The starting design is a 93-residue minibinder that lies against a helix and a neighbouring strand of its target, aminoglycoside 3-N-acetyltransferase I from Bacteroidota. All structures here are computer models, and the effects on binding are predicted from them rather than measured.

Target sequence: MEIEIQLLQPKNRQELDELISVFERVFEMIHFTRPSQVHLETLLNKENFMAVTAKCEQKVIAGLTVYVLDQYYSEKPLAYIYDLAVLNEYQRMGVGRKLIAFIRELCRQKGFEEVFVQADKVDDYAIDFYRSTQPTDEEQVVHFYYKL

Starting design: ESWFYLVLEGEFDEEELTPEVLEKAAEKGKKKFPDKSFMVLYIDGNLFIAPLDGDYRYTTSENLQAVAVYNGETDTATVLTPEESKEFFEELQ

Structure prediction before any mutation:
């Protein structure tokens, strides 16, 4: 019944692969081509990427990924939470909120200026979840993208 | 590996950090880290258990509090006040 939360190291590439499976399942991804183990190890060696897993009984049941954004207005980086998911059968245990608490403290210790995350405007579940983690503030933005 | 472990006990206000709660957290830490020293951390309403042989060079923020420390060599646990927590982290550095 205990949950272990861990920042992944390059040797933990199998846990990152497991976390990707959690994302695939929770987000119902189709047509997804899984990257190689070498690619995952390379990603974990980069200073601009972090992955955090939550495990129950040696199984990855949740986690999040972060991209680090170096700034030109400050020497402190920003942490962009890119994906966060908890397997449905484990969502009633407060795991997502504990992941947020973990990453906020980790980034504070590493000297980050801010941790931020985005949610789809129509995703009421995600918006309600993030609001329950006591963010400092929230704002609305329009996301424009250009397909290449 | 060298970073925080989570004790699954729900969320706590500071007033809910009773001796019974801290004893349960310490018992879980003893199971997870047999024969090791560890600290029980209170972070944003959550209790984490972290072994003292990790790298915690920057753990003196005002929002990070060690509420108990277990010494694996003497098999003893010490409950810390906020002031004692600050002194503990200063000595750990």
């Amino acid at each position: 019944m205990e949950i272990e939360i861990q920042l992944l190291q390059p040797k933990n590439r199998q846990e990152l692969d497991e976390l990707i499976s959690v994302f695939e399942r929770v987000f119902e991804m189709i047509h997804f081509t899984r990257p190689s183990q070498v690619h995952l190890e390379t990603l974990l060696n980069k200073e601009n990427f972090m992955a955090v897993t939550a495990k129950c009984e040696q199984k990855v049941i949740a986690g999040l990924t972060v991209y680090v954004l170096d700034q030109y207005y400050s020497e402190k980086p920003l942490a962009y939470i890119y994906d966060l998911a908890v397997l449905n059968e484990y969502q009633r245990m407060g795991v997502g909120r504990k992941l947020i608490a973990f990453i906020r403290e980790l980034c504070r210790q590493k000297g980050f200026e801010e941790v931020f995350v985005q949610a789809d405007k129509v995703d009421d579940y995600a918006i309600d979840f993030y609001r329950s983690t006591q963010p400092t503030d929230e704002e609305q933005v329009v996301h424009f993208y250009y397909k290449l | 590996e060298s970073w925080f472990y989570l004790v699954l006990e729900g969320e706590f206000d500071e007033e809910e950090l009773t001796p019974e709660v801290l004893e349960k957290a310490a018992e879980k830490g003893k199971k997870k880290f047999p024969d090791k020293s560890f600290m029980v951390l209170y972070i944003d309403g959550n209790l984490f258990i972290a072994p003292l042989d990790g790298d915690y060079r920057y753990t003196t923020s005002e929002n990070l509090q060690a509420v108990a420390v277990y010494n694996g060599e003497t098999d003893t646990a010490t409950v810390l006040t906020p002031e004692e927590s600050k002194e503990f982290f200063e000595e750990l550095q």

Along the target helix, binder Trp3 rests against Leu106 and Gln109, binder Phe48 against Phe102, and binder Ile43 and Leu64 against Glu105. Binder Gly10 and Asn46 hydrogen-bond to target Lys98. Around this patch, binder Glu1, Glu11 and Lys32 form salt bridges with target Lys11, Arg97 and Glu4, respectively. Every mutation below is in the binder and is made on the working design, the best one so far.

The first variant, p.Tyr5Met, is predicted to boost binding greatly. Tyrosine, in the binder's first strand, only grazes target Glu4 and Ile5. Methionine pairs its backbone with target Ile5 and nestles among Ile5, Lys98, Ala101 and Phe102. Its flexible, nonpolar side chain probably fits where a rigid ring cannot, letting the strands meet. This becomes the working design.

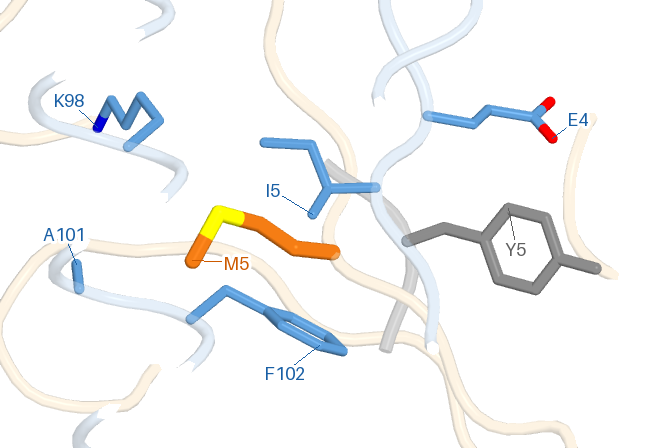
The p.Tyr5Met site, with the old side chain gray, the new one orange, and target Glu4, Ile5, Lys98, Ala101 and Phe102 blue. Here and below, any dashes link polar atoms that lie close in one sampled model; the text follows the consensus of the predictions, so the two can differ.

With p.Glu11Pro, predicted affinity is far lower. The loop glutamate pairs with target Arg97, whereas the variant cannot be placed reliably on the target. Proline removes the charge and restricts the backbone, which may distort the loop. The working design stays as it is.

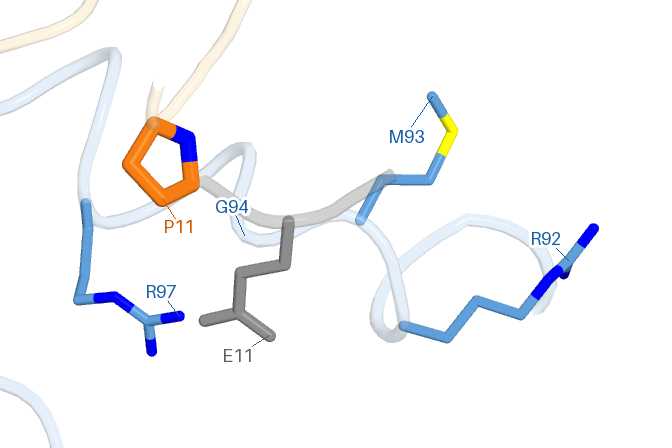
The p.Glu11Pro variant laid onto the earlier pose, near target Arg92, Met93, Gly94 and Arg97.

Combining p.Glu11Arg, p.Phe12Leu, p.Lys32His and p.Asp55Glu leaves predicted affinity about the same, and the set is not kept. The salt bridge to target Arg97 disappears, and binder His32 hydrogen-bonds to target Glu4 in place of the lysine's salt bridge. Binder Tyr56 gains contact with target Leu106 and Lys110, perhaps compensating. The Arg97 bridge thus seems dispensable here, suggesting that proline does more than remove a charge.

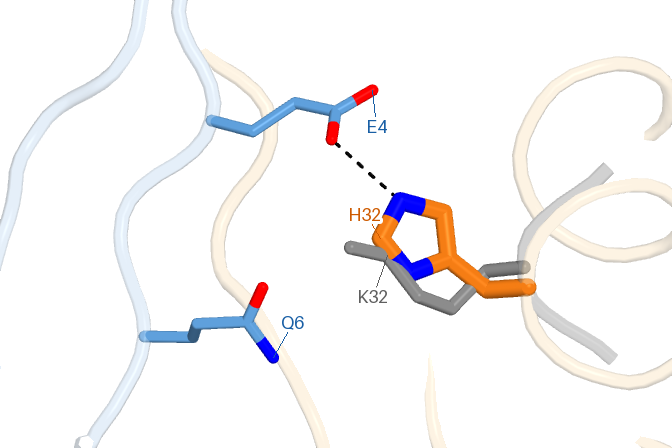
The p.Lys32His mutation beside target Glu4 and Gln6.

The loop mutation p.Glu9Leu is predicted to destabilize the complex severely and is dropped. Binder Glu9 hydrogen-bonds to the backbone of target Met1, while the leucine variant has no dependable pose. A nonpolar side chain may be unable to help secure this end of the paired strands.

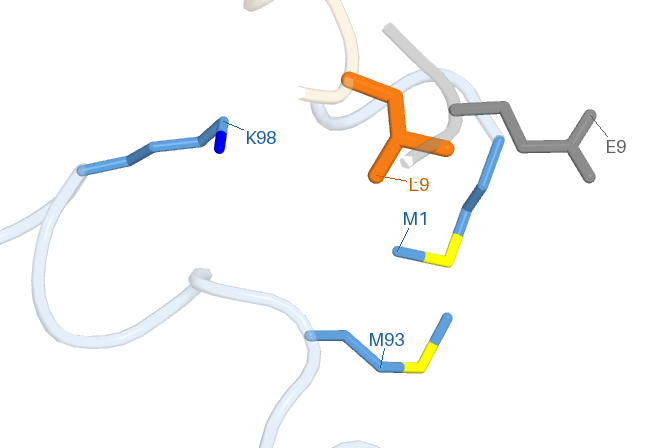
The p.Glu9Leu mutation with target Met1, Met93 and Lys98.

Together, p.Leu8His, p.Lys24His, p.Ile43Arg and p.Phe48Asn are expected to reduce affinity. Binder His8 gains a hydrogen bond to target Glu2, and binder Arg43 a salt bridge to target Glu105. However, binder position 24 loses its salt bridge to Glu2, and position 48 its packing against target Phe102 and Glu105. The new polar contacts may not repay the lost aromatic surface. None is carried forward.

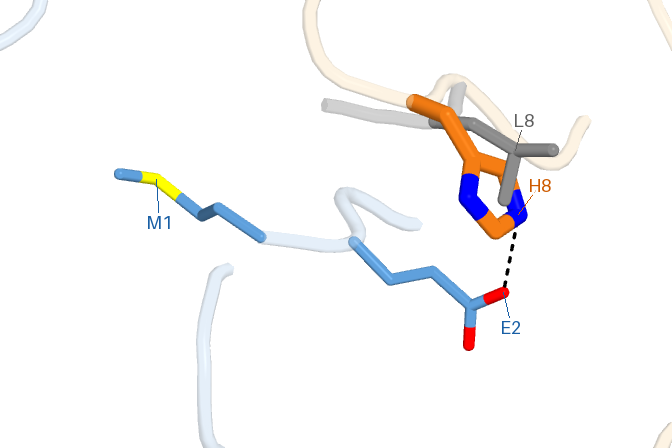
The p.Leu8His mutation next to target Met1 and Glu2.

Pairing p.Trp3Leu with p.Glu9Asp is predicted to diminish binding sharply. The tryptophan spans target Phe102, Glu105, Leu106 and Gln109; leucine covers only Phe102 and Leu106, though it adds a backbone hydrogen bond with target Leu7. Binder Asp9 still reaches target Met1 but loses the backbone pairing. Either shortened side chain could be responsible, and both are set aside.

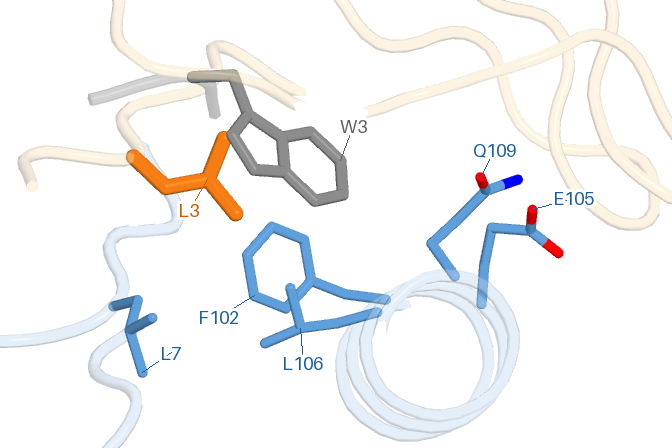
The p.Trp3Leu mutation among target Leu7, Phe102, Glu105, Leu106 and Gln109.

For p.Trp3Val alone, predicted affinity is much lower. No convincing placement emerges, and valine is plausibly too small to cover the stretch of target helix that the indole ring does. The working design keeps Trp3.

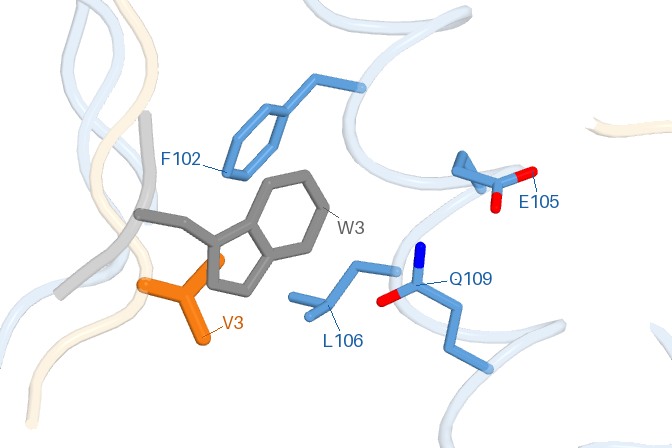
The p.Trp3Val mutation facing target Phe102, Glu105, Leu106 and Gln109.

A variant carrying p.Phe4Lys, p.Glu15Asp, p.Lys24Glu and p.Tyr58Phe is expected to enhance affinity. Binder Lys4 lies against target Glu4 and Gln6 as phenylalanine did, and its charge may suit these polar neighbours better. Binder Phe58 stays on target Gln109, whose backbone gains a hydrogen bond from binder Thr59, and binder Asp44 meets target Ala101. Salt bridges to target Lys98 and Glu2 are lost. No single mutation can take the credit, and all four enter the working design.

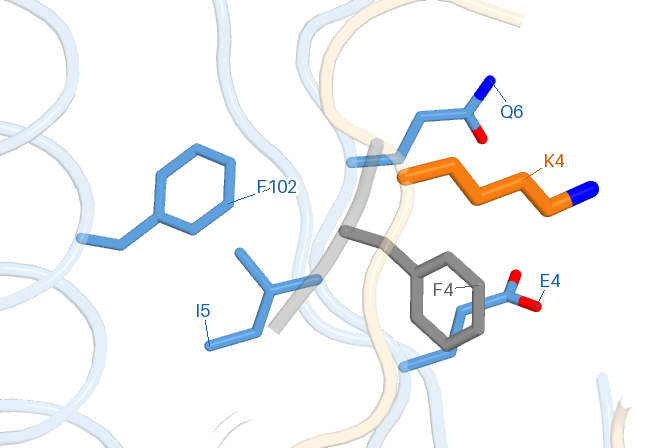
The p.Phe4Lys mutation with target Glu4, Ile5, Gln6 and Phe102.

Introducing p.Met5Val and p.Thr59Ser is predicted to destabilize the complex. Binder Val5 preserves the pairing with target Ile5 and the contact with target Phe102, but binder Ile43 and Asp44 leave target Ala101. Binder Ser59 hydrogen-bonds to target Arg108 instead of Gln109. Either mutation might shift the binder along the helix, and neither is retained.

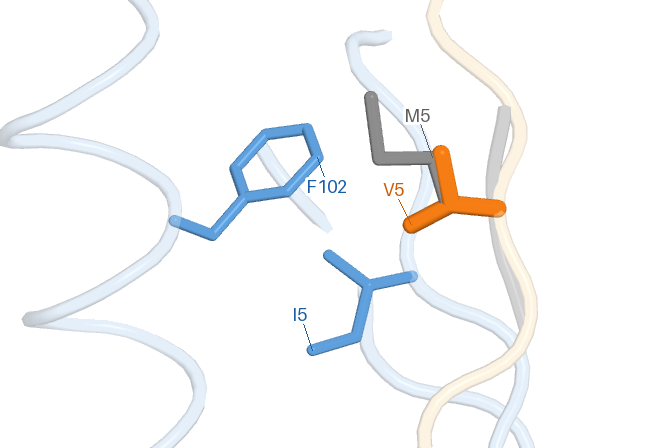
The p.Met5Val mutation beside target Ile5 and Phe102.

With p.Lys4Asp and p.Phe48Leu, predicted affinity is far lower, and the modelled pose is unreliable. Aspartate would put a negative charge beside target Glu4, while leucine removes the ring that rests on target Ala101 and Phe102. Repulsion and lost packing are both plausible, and the pair is dropped.

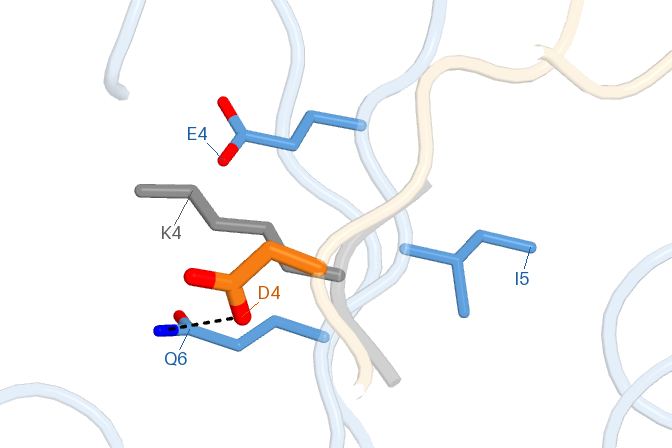
The p.Lys4Asp mutation opposite target Glu4, Ile5 and Gln6.

The strand mutations p.Leu6Val and p.Ile43Phe are predicted to diminish binding. Binder Val6 only brushes target Glu2, where leucine packed. Binder Phe43 keeps isoleucine's partners, target Ala101 and Glu105, yet binder Thr59 and Thr60 lose hydrogen bonds to target Gln109. The larger ring may nudge that loop away. The working design is unchanged.

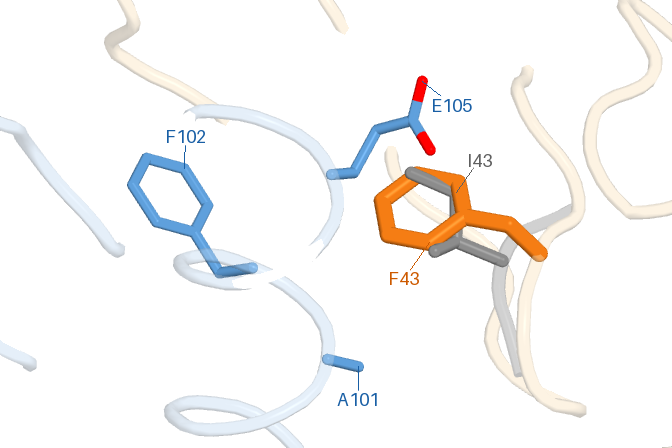
The p.Ile43Phe mutation against target Ala101, Phe102 and Glu105.

The set p.Glu11Met, p.Lys28Gly, p.Asp44Asn and p.Arg57Ile is expected to reduce affinity greatly. Neutral residues at binder positions 11 and 44 give up the salt bridges to target Arg97 and Arg104. Binder Ile57 gains a backbone hydrogen bond to target Gln109, while binder Thr59 switches to target Arg108. Losing both bridges may be costly, and glycine could also loosen the binder's first helix. The set is discarded.

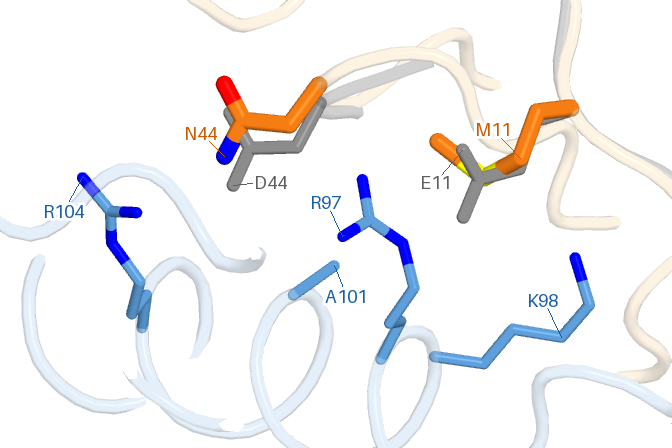
The p.Asp44Asn and p.Glu11Met mutations with target Arg97, Lys98, Ala101 and Arg104.

When p.Val7Pro accompanies p.Thr60Pro, predicted affinity is lower. Binder Pro7 still touches target Ile3, Ile5 and Lys98 but loses the backbone pairing with Ile3, and binder Pro60 loses a backbone hydrogen bond to target Gln109. Proline has no amide hydrogen to donate, which could explain both losses. Neither is adopted.

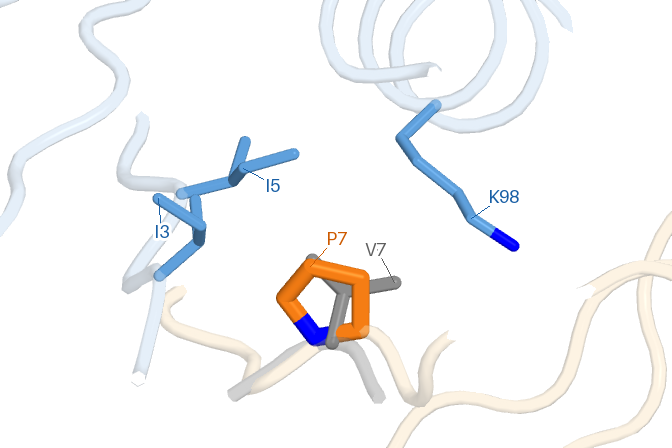
The p.Val7Pro mutation near target Ile3, Ile5 and Lys98.

Making p.Trp3Arg, p.Lys4Ser, p.Ile43Trp and p.Phe48Asp at once is predicted to destabilize the complex severely. Without a credible pose, there are no new contacts to inspect. Charges replace the aromatic rings that cover target Phe102, a likely mismatch, and tryptophan may crowd binder position 43. The working design stands.

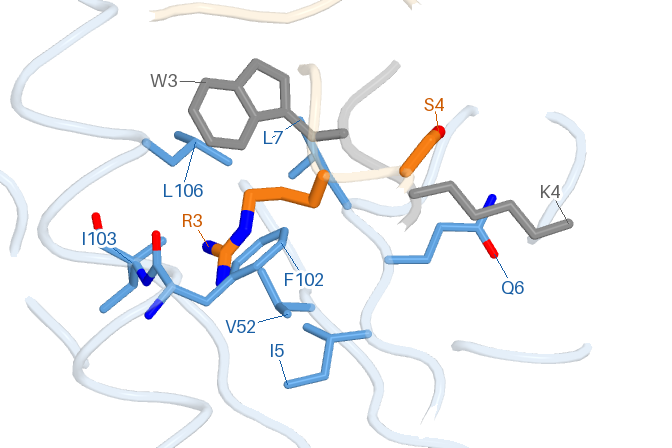
The p.Trp3Arg and p.Lys4Ser mutations laid onto the earlier pose, with target residues including Ile5, Gln6, Leu7, Phe102 and Leu106.

The pair p.Glu24Lys and p.Phe33Tyr is predicted to stabilize the complex. Neither position has a lasting target contact before or after, and binder Asp44 loses its packing against target Ala101, so the contacts do not explain the gain. Both mutations are kept, returning binder position 24 to its starting lysine.

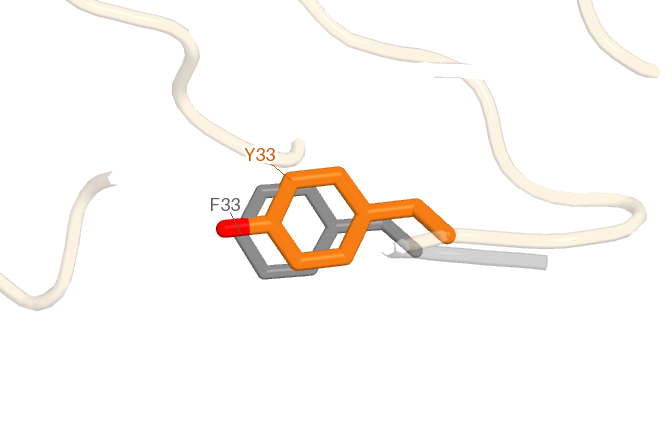
The p.Phe33Tyr site, with no target residue close enough to be drawn.

A variant with p.Glu9Lys, p.Ile43Val, p.Asp44Ser and p.Asn63Ser is predicted to diminish binding greatly. In the working design, binder Glu9 lightly touches target Met1, Met93 and Lys98, binder Ile43 rests on target Ala101 and Glu105, binder Asp44 forms a salt bridge with target Arg104, and binder Asn63 leans on target Arg108. The variant yields no trustworthy pose for comparison. The new lysine may be repelled by target Lys98, and the three smaller side chains may give up the Arg104 bridge and some packing along the helix. None of the four is kept.

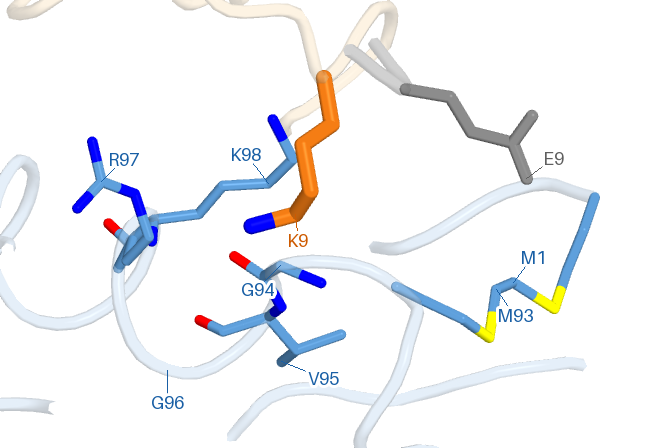
The p.Glu9Lys mutation laid onto the earlier pose, with target residues including Met1, Met93, Arg97 and Lys98.

The best design overall is the variant that adds p.Glu24Lys and p.Phe33Tyr, with a confidently modelled interface and far higher predicted affinity than the start. It differs from the start by p.Phe4Lys, p.Tyr5Met, p.Glu15Asp, p.Phe33Tyr and p.Tyr58Phe.

Final design: ESWKMLVLEGEFDEDELTPEVLEKAAEKGKKKYPDKSFMVLYIDGNLFIAPLDGDYRFTTSENLQAVAVYNGETDTATVLTPEESKEFFEELQ

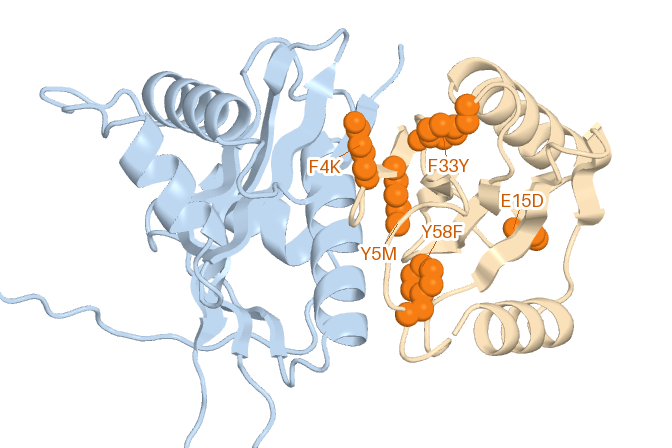
The final complex, with the target pale blue, the binder pale orange and the side chains that differ from the start as orange spheres.

The predictions favor a binder whose backbone at positions 3, 5 and 7 pairs with target Leu7, Ile5 and Ile3, while nonpolar side chains cover the helix around target Phe102. Single mutations give the clearest support to a broad tryptophan at binder position 3, a flexible methionine at 5 and a glutamate at 9. Combined mutations suggest, less firmly, keeping the binder's Phe48 and Ile43 on the helix, its Lys4 beside target Glu4, and its Thr59 and Thr60 hydrogen-bonded to target Gln109. Acidic residues at binder positions 11 and 44 complement target Arg97 and Arg104, although the Arg97 bridge can be lost in at least one setting.

The predictions disfavor proline in the contacting strand and loops, smaller residues at binder position 3, polar or charged replacements in the nonpolar patch, and an acid facing target Glu4. An added hydrogen bond or salt bridge is not enough to raise predicted affinity in the variants that also give up aromatic packing.